# Mutating an antibody Fv against glycine cleavage system H protein

The target is the glycine cleavage system H protein of Nitrosomonas europaea: MSVPAELKYTESHEWVRLEADGSVTVGITQHAQELLGDMVFVQLPDVGRALAQREDCAVVESVKAASDIYAPLGGEVIAVNSEVETSPEKINEDCYAAWLFKLKPANAGEVDGLLDAGGYQKLLDSEAH

We start from this Fv, with VH and VL each numbered sequentially: VH: QVQLQESGPGLVKPSETLSLTCTVSGFSVNDGLWHWVRQAPGKGLEWLGVIASNGQTFYNTPFTSRLTISVDTSKNQFSLKLSSVTAADTAVYYCARNERMYFDHWGQGTLVTVSS VL: EIVLTQSPDFQSVTPKEKVTITCRASQSVSKRLHWYQQKPDQSPKLLIKHGSELVSGIPSRFSGSGSGTDFTLTINSLEAEDAATYYCQQTKSTPYTFGQGTKLEIK

Predicted complex (target, then binder):
Amino acid sequence: MSVPAELKYTESHEWVRLEADGSVTVGITQHAQELLGDMVFVQLPDVGRALAQREDCAVVESVKAASDIYAPLGGEVIAVNSEVETSPEKINEDCYAAWLFKLKPANAGEVDGLLDAGGYQKLLDSEAH
Amino acid sequence: QVQLQESGPGLVKPSETLSLTCTVSGFSVNDGLWHWVRQAPGKGLEWLGVIASNGQTFYNTPFTSRLTISVDTSKNQFSLKLSSVTAADTAVYYCARNERMYFDHWGQGTLVTVSS
Amino acid sequence: EIVLTQSPDFQSVTPKEKVTITCRASQSVSKRLHWYQQKPDQSPKLLIKHGSELVSGIPSRFSGSGSGTDFTLTINSLEAEDAATYYCQQTKSTPYTFGQGTKLEIK
């Protein structure tokens, strides 16, 4: 599966889309959802919660594994995708459409520390066994 | 209050199928992941497998050919079948609930002896 | 498969002493490691979840620490009722696995 070129990524397999208004949208990558398998449970952060960069803030769970979702940037949660809580399988159907939450970054410069698509692909190649 | 109770025969003959049911009360089997764990006499805990309310399962590797876990949402129960048993399958069998990636509730356990 | 190795297998301890039990994972389980107490003829009882979170109703003399591969369960000032077998468990990925157990006895 390709890694979308327009997104930023974390080493913990979150994708980040920088929006025109300066907010960011966060989800999990195709690689992450394939490792987990079919989703049965999602817990999202409360709107208004202040997160530090790399703070665990959400959970996704399948019968195979559970994974914490880490904030890619520090900031305030401004939206959550309630459709994903109701229907976690939407992540498996299209993880890049099935966003989890949106942040307003406290420090927009933290985006520069995220992986681009090439850097993330290199990470995936190094984790392949 | 949430309770899990194992039920089924306490004695099973070699080569036959061990069959157990876990009855869930005070909580819906639709909420959570449901596990079977066993413990041979004097031994440690051995995880057997898990089922979600939608029927998805994962079985521990040694049991993939012999183990079936199923759920009956109308009876608020989930079940275990272990085929082709031997004396090595003699154990206390526990059902357990996984809330948030830990087992928050366990049944009291039921001893199943495999013997001629 | 993630193997959990506990140390020690067995320990005889005097009441009011501090007891430390370790669990080492063969690969990182992040914080997905939990501690259970099992007394004879009883089902396991959860003590510590996610490496360090004390479960409601468990005495504060129990504590947990660690992340990744190395975890510790500590009992400060052991009580007689703490004589039991202790298990660590990982739930990072299936198959879920338990450590082999640590039996504590009172001298």

Every structure and binding effect we discuss is computed, and none is measured.

Mutant 1. We begin with Q to Y at VH position 56, in CDR-H2, and the predicted result is parity with the starting design. Both fare poorly, and neither can be placed on the target with confidence, so we have no contacts to compare. The starting design remains our reference, the best design so far and the one we mutate next.

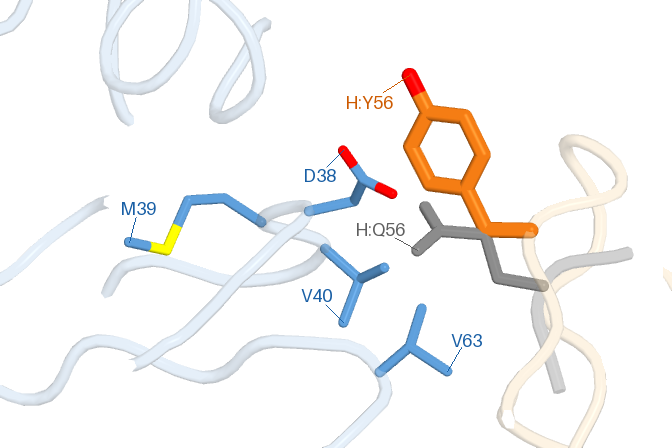
Here is Q to Y at VH position 56 near target D38, M39, V40 and V63, with the old side chain gray, the new one orange and target residues blue, as in every close-up. Throughout, dashed lines are the polar contacts of just the one model drawn; the text follows the consensus of the predictions, so the two can differ.

Mutant 2. We assess S to E at VL position 93, in CDR-L3, and the binder is predicted to outperform the reference. A credible complex now emerges, in which E93 just grazes target K64 and A65. A negative charge near that lysine may help orient the antibody, though so faint a contact cannot settle the reason. We carry E93 forward.

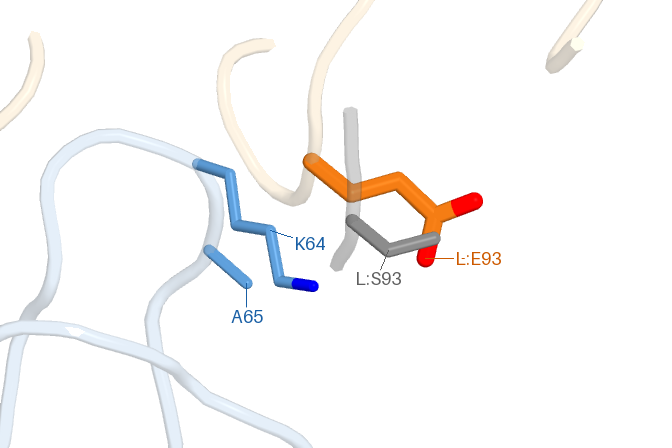
S to E at VL position 93 is shown beside target K64 and A65.

Mutant 3. With Q to E at VH position 56 and R to F at VL position 32 both in place, the modelled binder plausibly binds far better. In CDR-L1, R32 lies against target A66 and forms a salt bridge with target D68. F32 gives up that bridge, keeps A66 and adds target V59, a nonpolar patch that suits an aromatic ring. VH Q56 touches target D38 and V63 and hydrogen-bonds to D38, whereas E56 keeps only the D38 packing and brings like charges together, which looks unfavorable. Elsewhere, VH A52, R100 and M101 gain contact with target V63, E61 and A65, respectively. This mutant alone cannot divide the credit, and both mutations enter the reference.

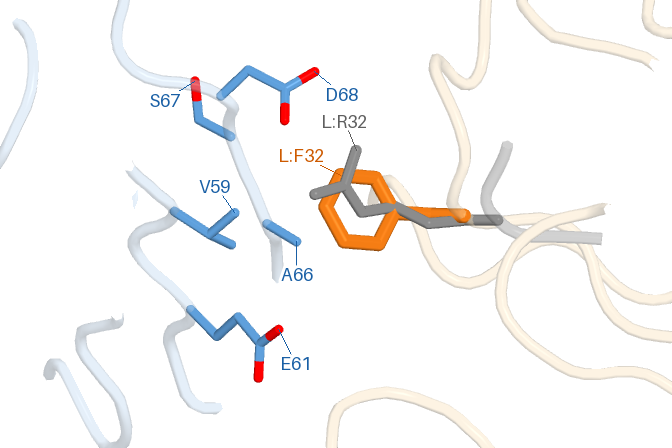
R to F at VL position 32 appears with target V59, E61, A66, S67 and D68.

Mutant 4. The binder with E to Y at VL position 93 is expected to bind far less avidly than the reference. The glutamate only brushes target K64 and A65, yet with tyrosine there is no longer a reliable binding geometry. Lost charge or added bulk could be responsible, so even a lightly touching residue can matter. We keep E93.

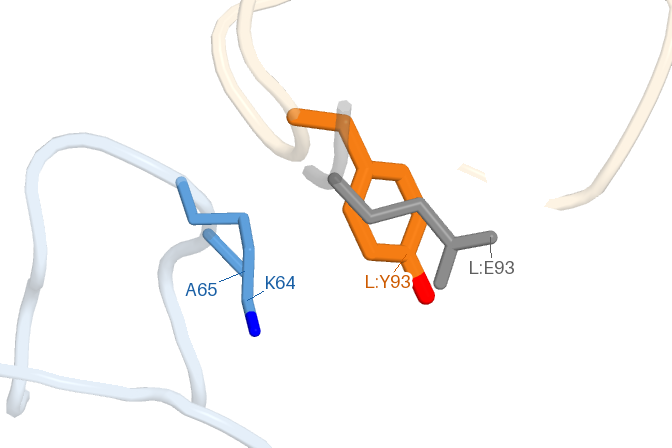
E to Y at VL position 93 is drawn with target K64 and A65.

Mutant 5. With F to Y at VL position 32, the binder appears in the computation to bind about as tightly as the reference. The ring still rests on target A66, but trades target V59 for packing and a hydrogen bond with target E61. Meanwhile VL Y96 gains packing on target K64, and VH R100 loses its packing on E61. These gains and losses may simply cancel, and F32 stays.

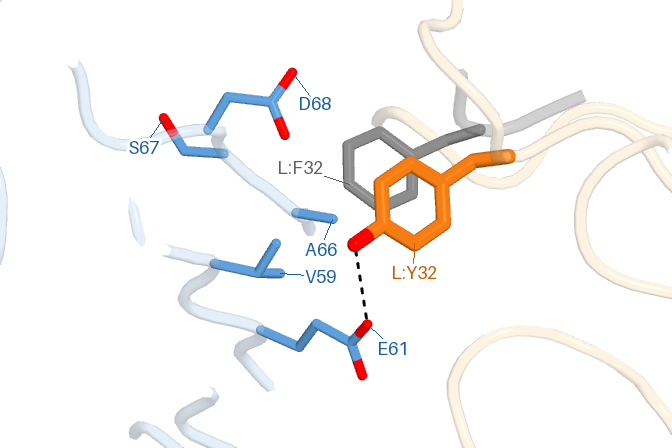
F to Y at VL position 32 is shown among target V59, E61, A66, S67 and D68.

Mutant 6. As long as it carries E to F at VL position 93, the binder is predicted to fall far short of the reference. The light touch on target K64 and A65 again gives way to an uncertain placement. Phenylalanine has no hydroxyl, so that group is unlikely to explain the tyrosine result. Glutamate beats small serine and both aromatics, which suggests that its charge matters, and we retain it.

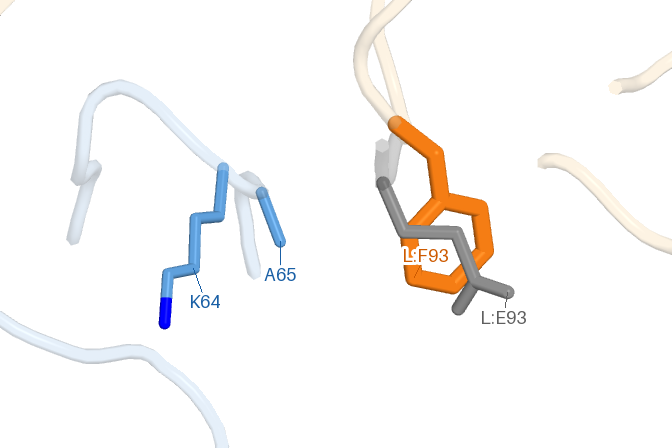
E to F at VL position 93 appears next to target K64 and A65.

Mutant 7. We examine F to G at VH position 58, in CDR-H2, and the result is a large loss in predicted binding. F58 lies against target V63 and K64, where a ring can cover both the valine and the hydrocarbon stem of the lysine. With glycine, no convincing complex forms. Removing that surface, and perhaps loosening the backbone, is a likely cause. F58 remains.

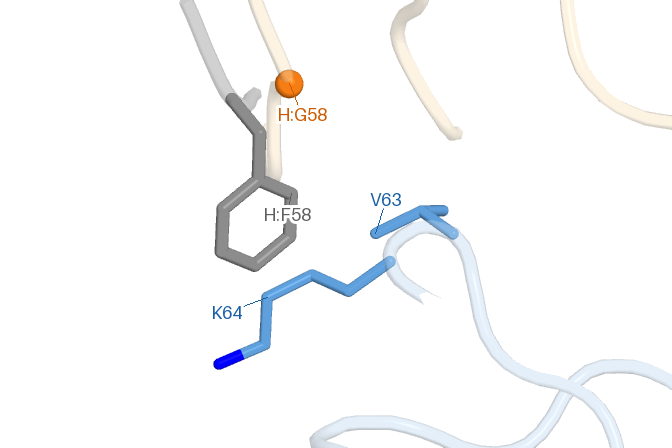
F to G at VH position 58 is drawn beside target V63 and K64.

Mutant 8. We assess L to W at VH position 33, in CDR-H1, and computed binding falls well below the reference. Leucine touches target V63, and tryptophan reaches target V40 too. VL K31 also gains a salt bridge with target D56, and VL F32 adds target S67 and D68. However, VH R100 loses its packing and salt bridge with target E61, and VH M101 leaves target A65. The bulky ring may shift the antibody at the expense of more valuable CDR-H3 contacts. We stay with L33.

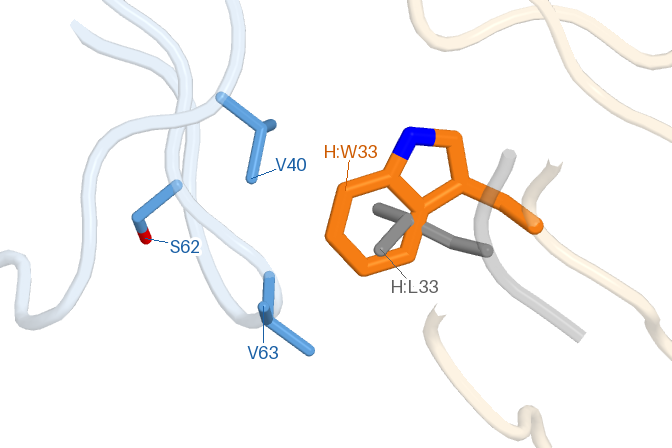
L to W at VH position 33 is shown with target V40, S62 and V63.

Mutant 9. With F to Y at VH position 58 in place, the modelled binder plausibly binds worse. Either ring covers target V63 and K64, but VH R100 now stops packing against target E61. That packing also disappears in mutant 5 without a net penalty, so the contacts do not fully explain this result. Perhaps the hydroxyl is poorly accommodated here. We keep F58.

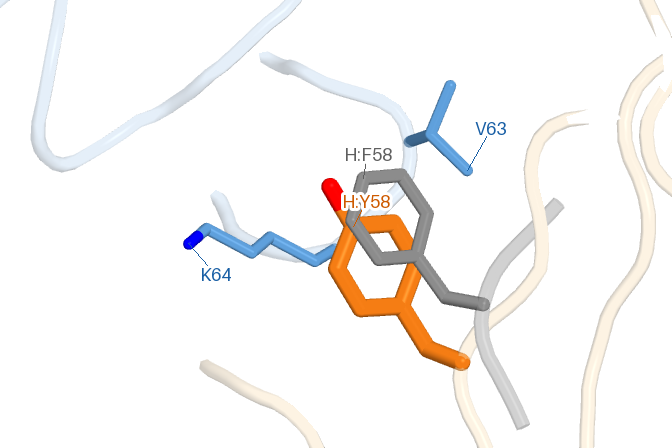
F to Y at VH position 58 appears alongside target V63 and K64.

Mutant 10. The binder with Y to L at VL position 96, in CDR-L3, should by prediction bind much less avidly than the reference. Y96 only skims target V63, K64 and A65, yet leucine leaves the antibody without a dependable position on the target. Such slight contacts hardly account for the loss, although the ring might support the neighboring loops where VH meets VL. Y96 stays.

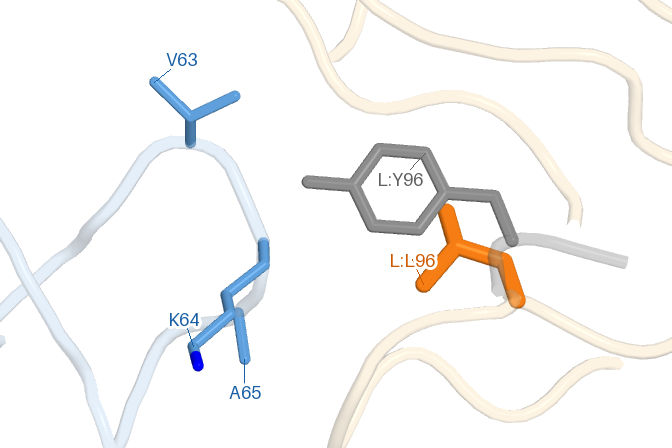
Y to L at VL position 96 is drawn near target V63, K64 and A65.

Mutant 11. With F to E at VH position 58, the binder appears, as modelled, to bind far less tightly. Glutamate still touches target V63 and K64, and VH E56, VH M101 and VL F32 gain target V63, V59 and S67, respectively. But VH A52 loses V63, and VH R100 loses both its packing and its salt bridge with target E61. A carboxylate seems a poor substitute for a nonpolar ring, even beside a lysine, and the reference is unchanged.

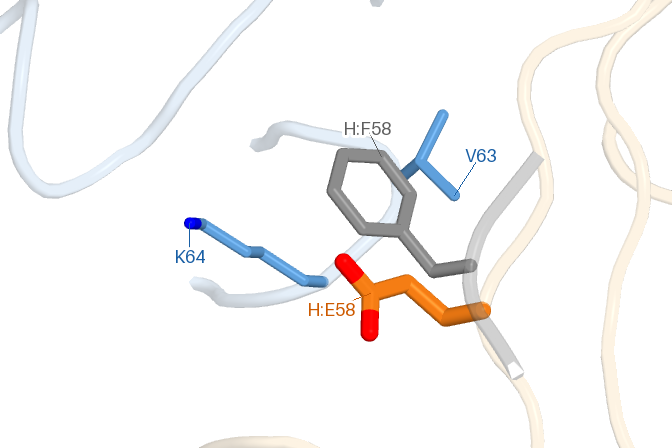
F to E at VH position 58 is shown next to target V63 and K64.

Mutant 12. As long as A to W at VH position 52 is included, the binder is expected to outbind the reference. This CDR-H2 alanine touches only target V63. Tryptophan spans target V40 and V63, and VH E56 now reaches V63 as well. Tryptophan at VH position 33 meets the same valines, but here the CDR-H3 contacts survive, suggesting that position 52 has room for the ring. W52 joins the reference.

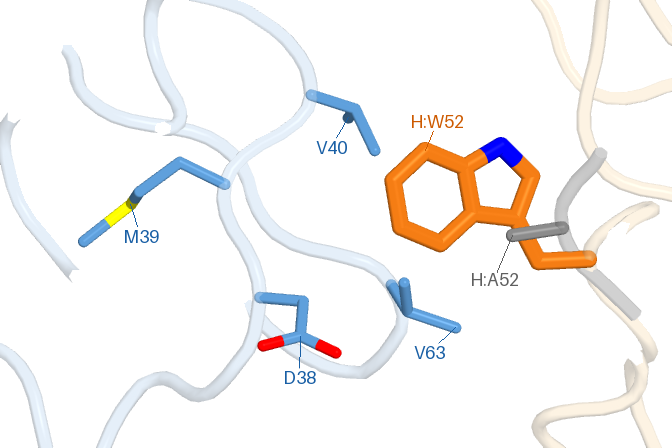
A to W at VH position 52 appears with target D38, M39, V40 and V63.

Mutant 13. We examine W to A at VH position 52 together with S to G at VL position 30, and the predicted result is a large loss. In the reference, W52 covers target V40 and V63, while S30, in CDR-L1, hydrogen-bonds to target D68. The double mutant has no trustworthy bound arrangement. Mutant 3 does have one and differs from it only in retaining S30, so the serine seems to matter, through its hydrogen bond or by steadying the loop. Neither mutation is kept.

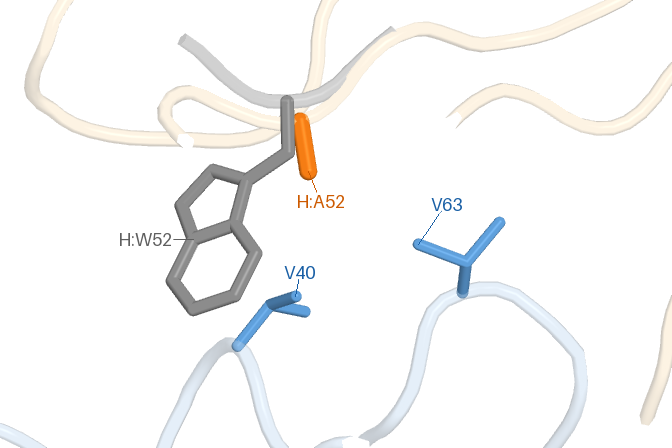
W to A at VH position 52 is shown with target V40 and V63, with the old binder superimposed on the new pose.

Mutant 14. We assess E to Q at VH position 56, and the binder is predicted to underperform the reference by a wide margin. Both side chains touch target D38 and V63, and glutamine replaces the like-charge pairing with a hydrogen bond to D38. That looks favorable, so local chemistry does not explain the outcome. Farther away, VL K31 gains a salt bridge with target D56, and VL F32 trades target V59 for D68, hinting at a shifted fit. This single reversal shows that E56 contributes in the present background, and we keep it.

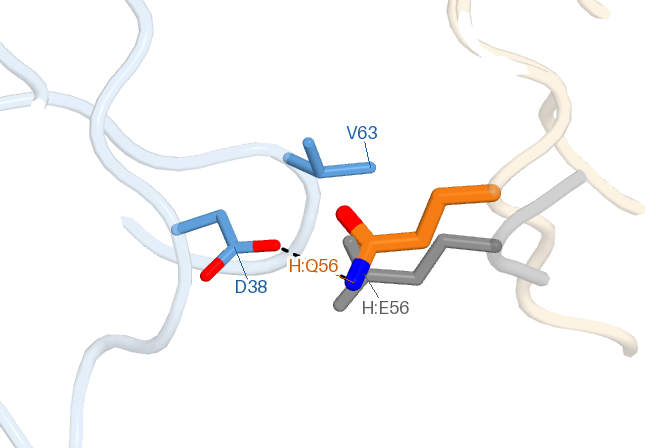
E to Q at VH position 56 is drawn beside target D38 and V63.

Mutant 15. With N to R at VH position 98 in place, the modelled binder plausibly binds better. This CDR-H3 asparagine makes no consistent contact with the target, whereas the longer arginine hydrogen-bonds to the backbone of target S62 and V63. VL Y96 also gains a hydrogen bond to the backbone of target K64. Arginine is a good donor to backbone carbonyls, and these bonds may hold this turn of the target from both chains. We adopt R98.

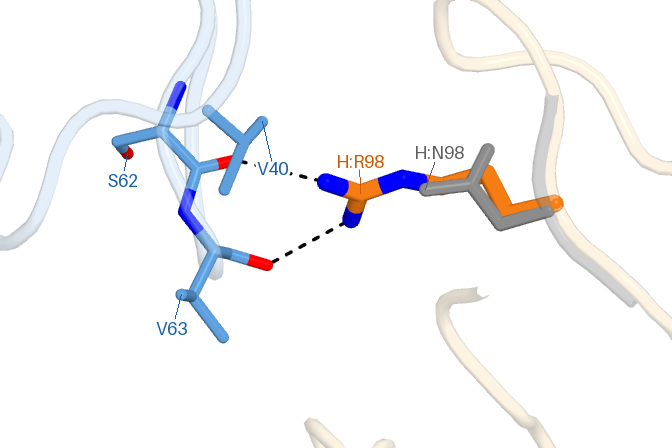
N to R at VH position 98 appears with target V40, S62 and V63.

Mutant 15 is our best design overall, carrying VH W52, E56 and R98 with VL F32 and E93. It is predicted to bind far better than the start, through a confidently modelled interface.

Here is its sequence: VH: QVQLQESGPGLVKPSETLSLTCTVSGFSVNDGLWHWVRQAPGKGLEWLGVIWSNGETFYNTPFTSRLTISVDTSKNQFSLKLSSVTAADTAVYYCARRERMYFDHWGQGTLVTVSS VL: EIVLTQSPDFQSVTPKEKVTITCRASQSVSKFLHWYQQKPDQSPKLLIKHGSELVSGIPSRFSGSGSGTDFTLTINSLEAEDAATYYCQQTKETPYTFGQGTKLEIK

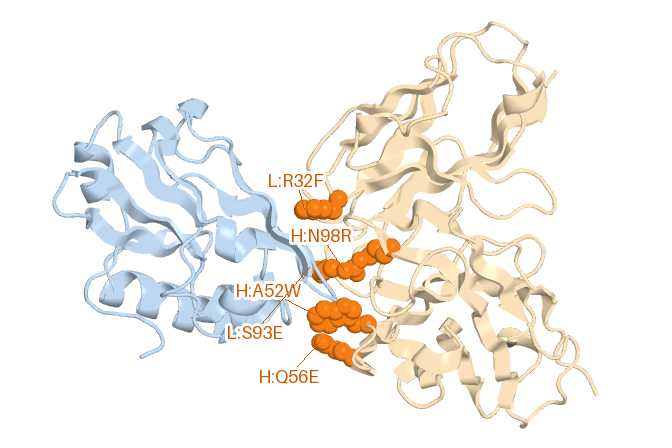
The whole final complex has the target in pale blue and the binder in pale orange, with side chains that differ from the start as orange spheres.

So what does this target want from a binder? The predictions favor nonpolar cover over target V40, V63 and K64, supplied by leucine at VH 33, tryptophan at VH 52 and phenylalanine at VH 58. Beside target A66, they accept phenylalanine or tyrosine at VL 32.

They also favor hydrogen bonds to the target's backbone, with VH R98 reaching S62 and V63, VL T94 and Y96 reaching K64, and VL K92 reaching A66. Around this core, VH R100 rests on target F41 and pairs with target E61, VH M101 covers target A65 and A66, and VL S30 and K31 offer target D68 a hydroxyl and a positive charge. Glutamate is preferred at VH 56 and VL 93, although their contacts alone would not tell us so.

The predictions argue against aromatics at VL 93, tryptophan at VH 33, leucine at VL 96, glycine at VL 30, and glycine, glutamate or even tyrosine at VH 58. They also suggest caution about gaining new contacts at the cost of the salt bridge between VH R100 and target E61.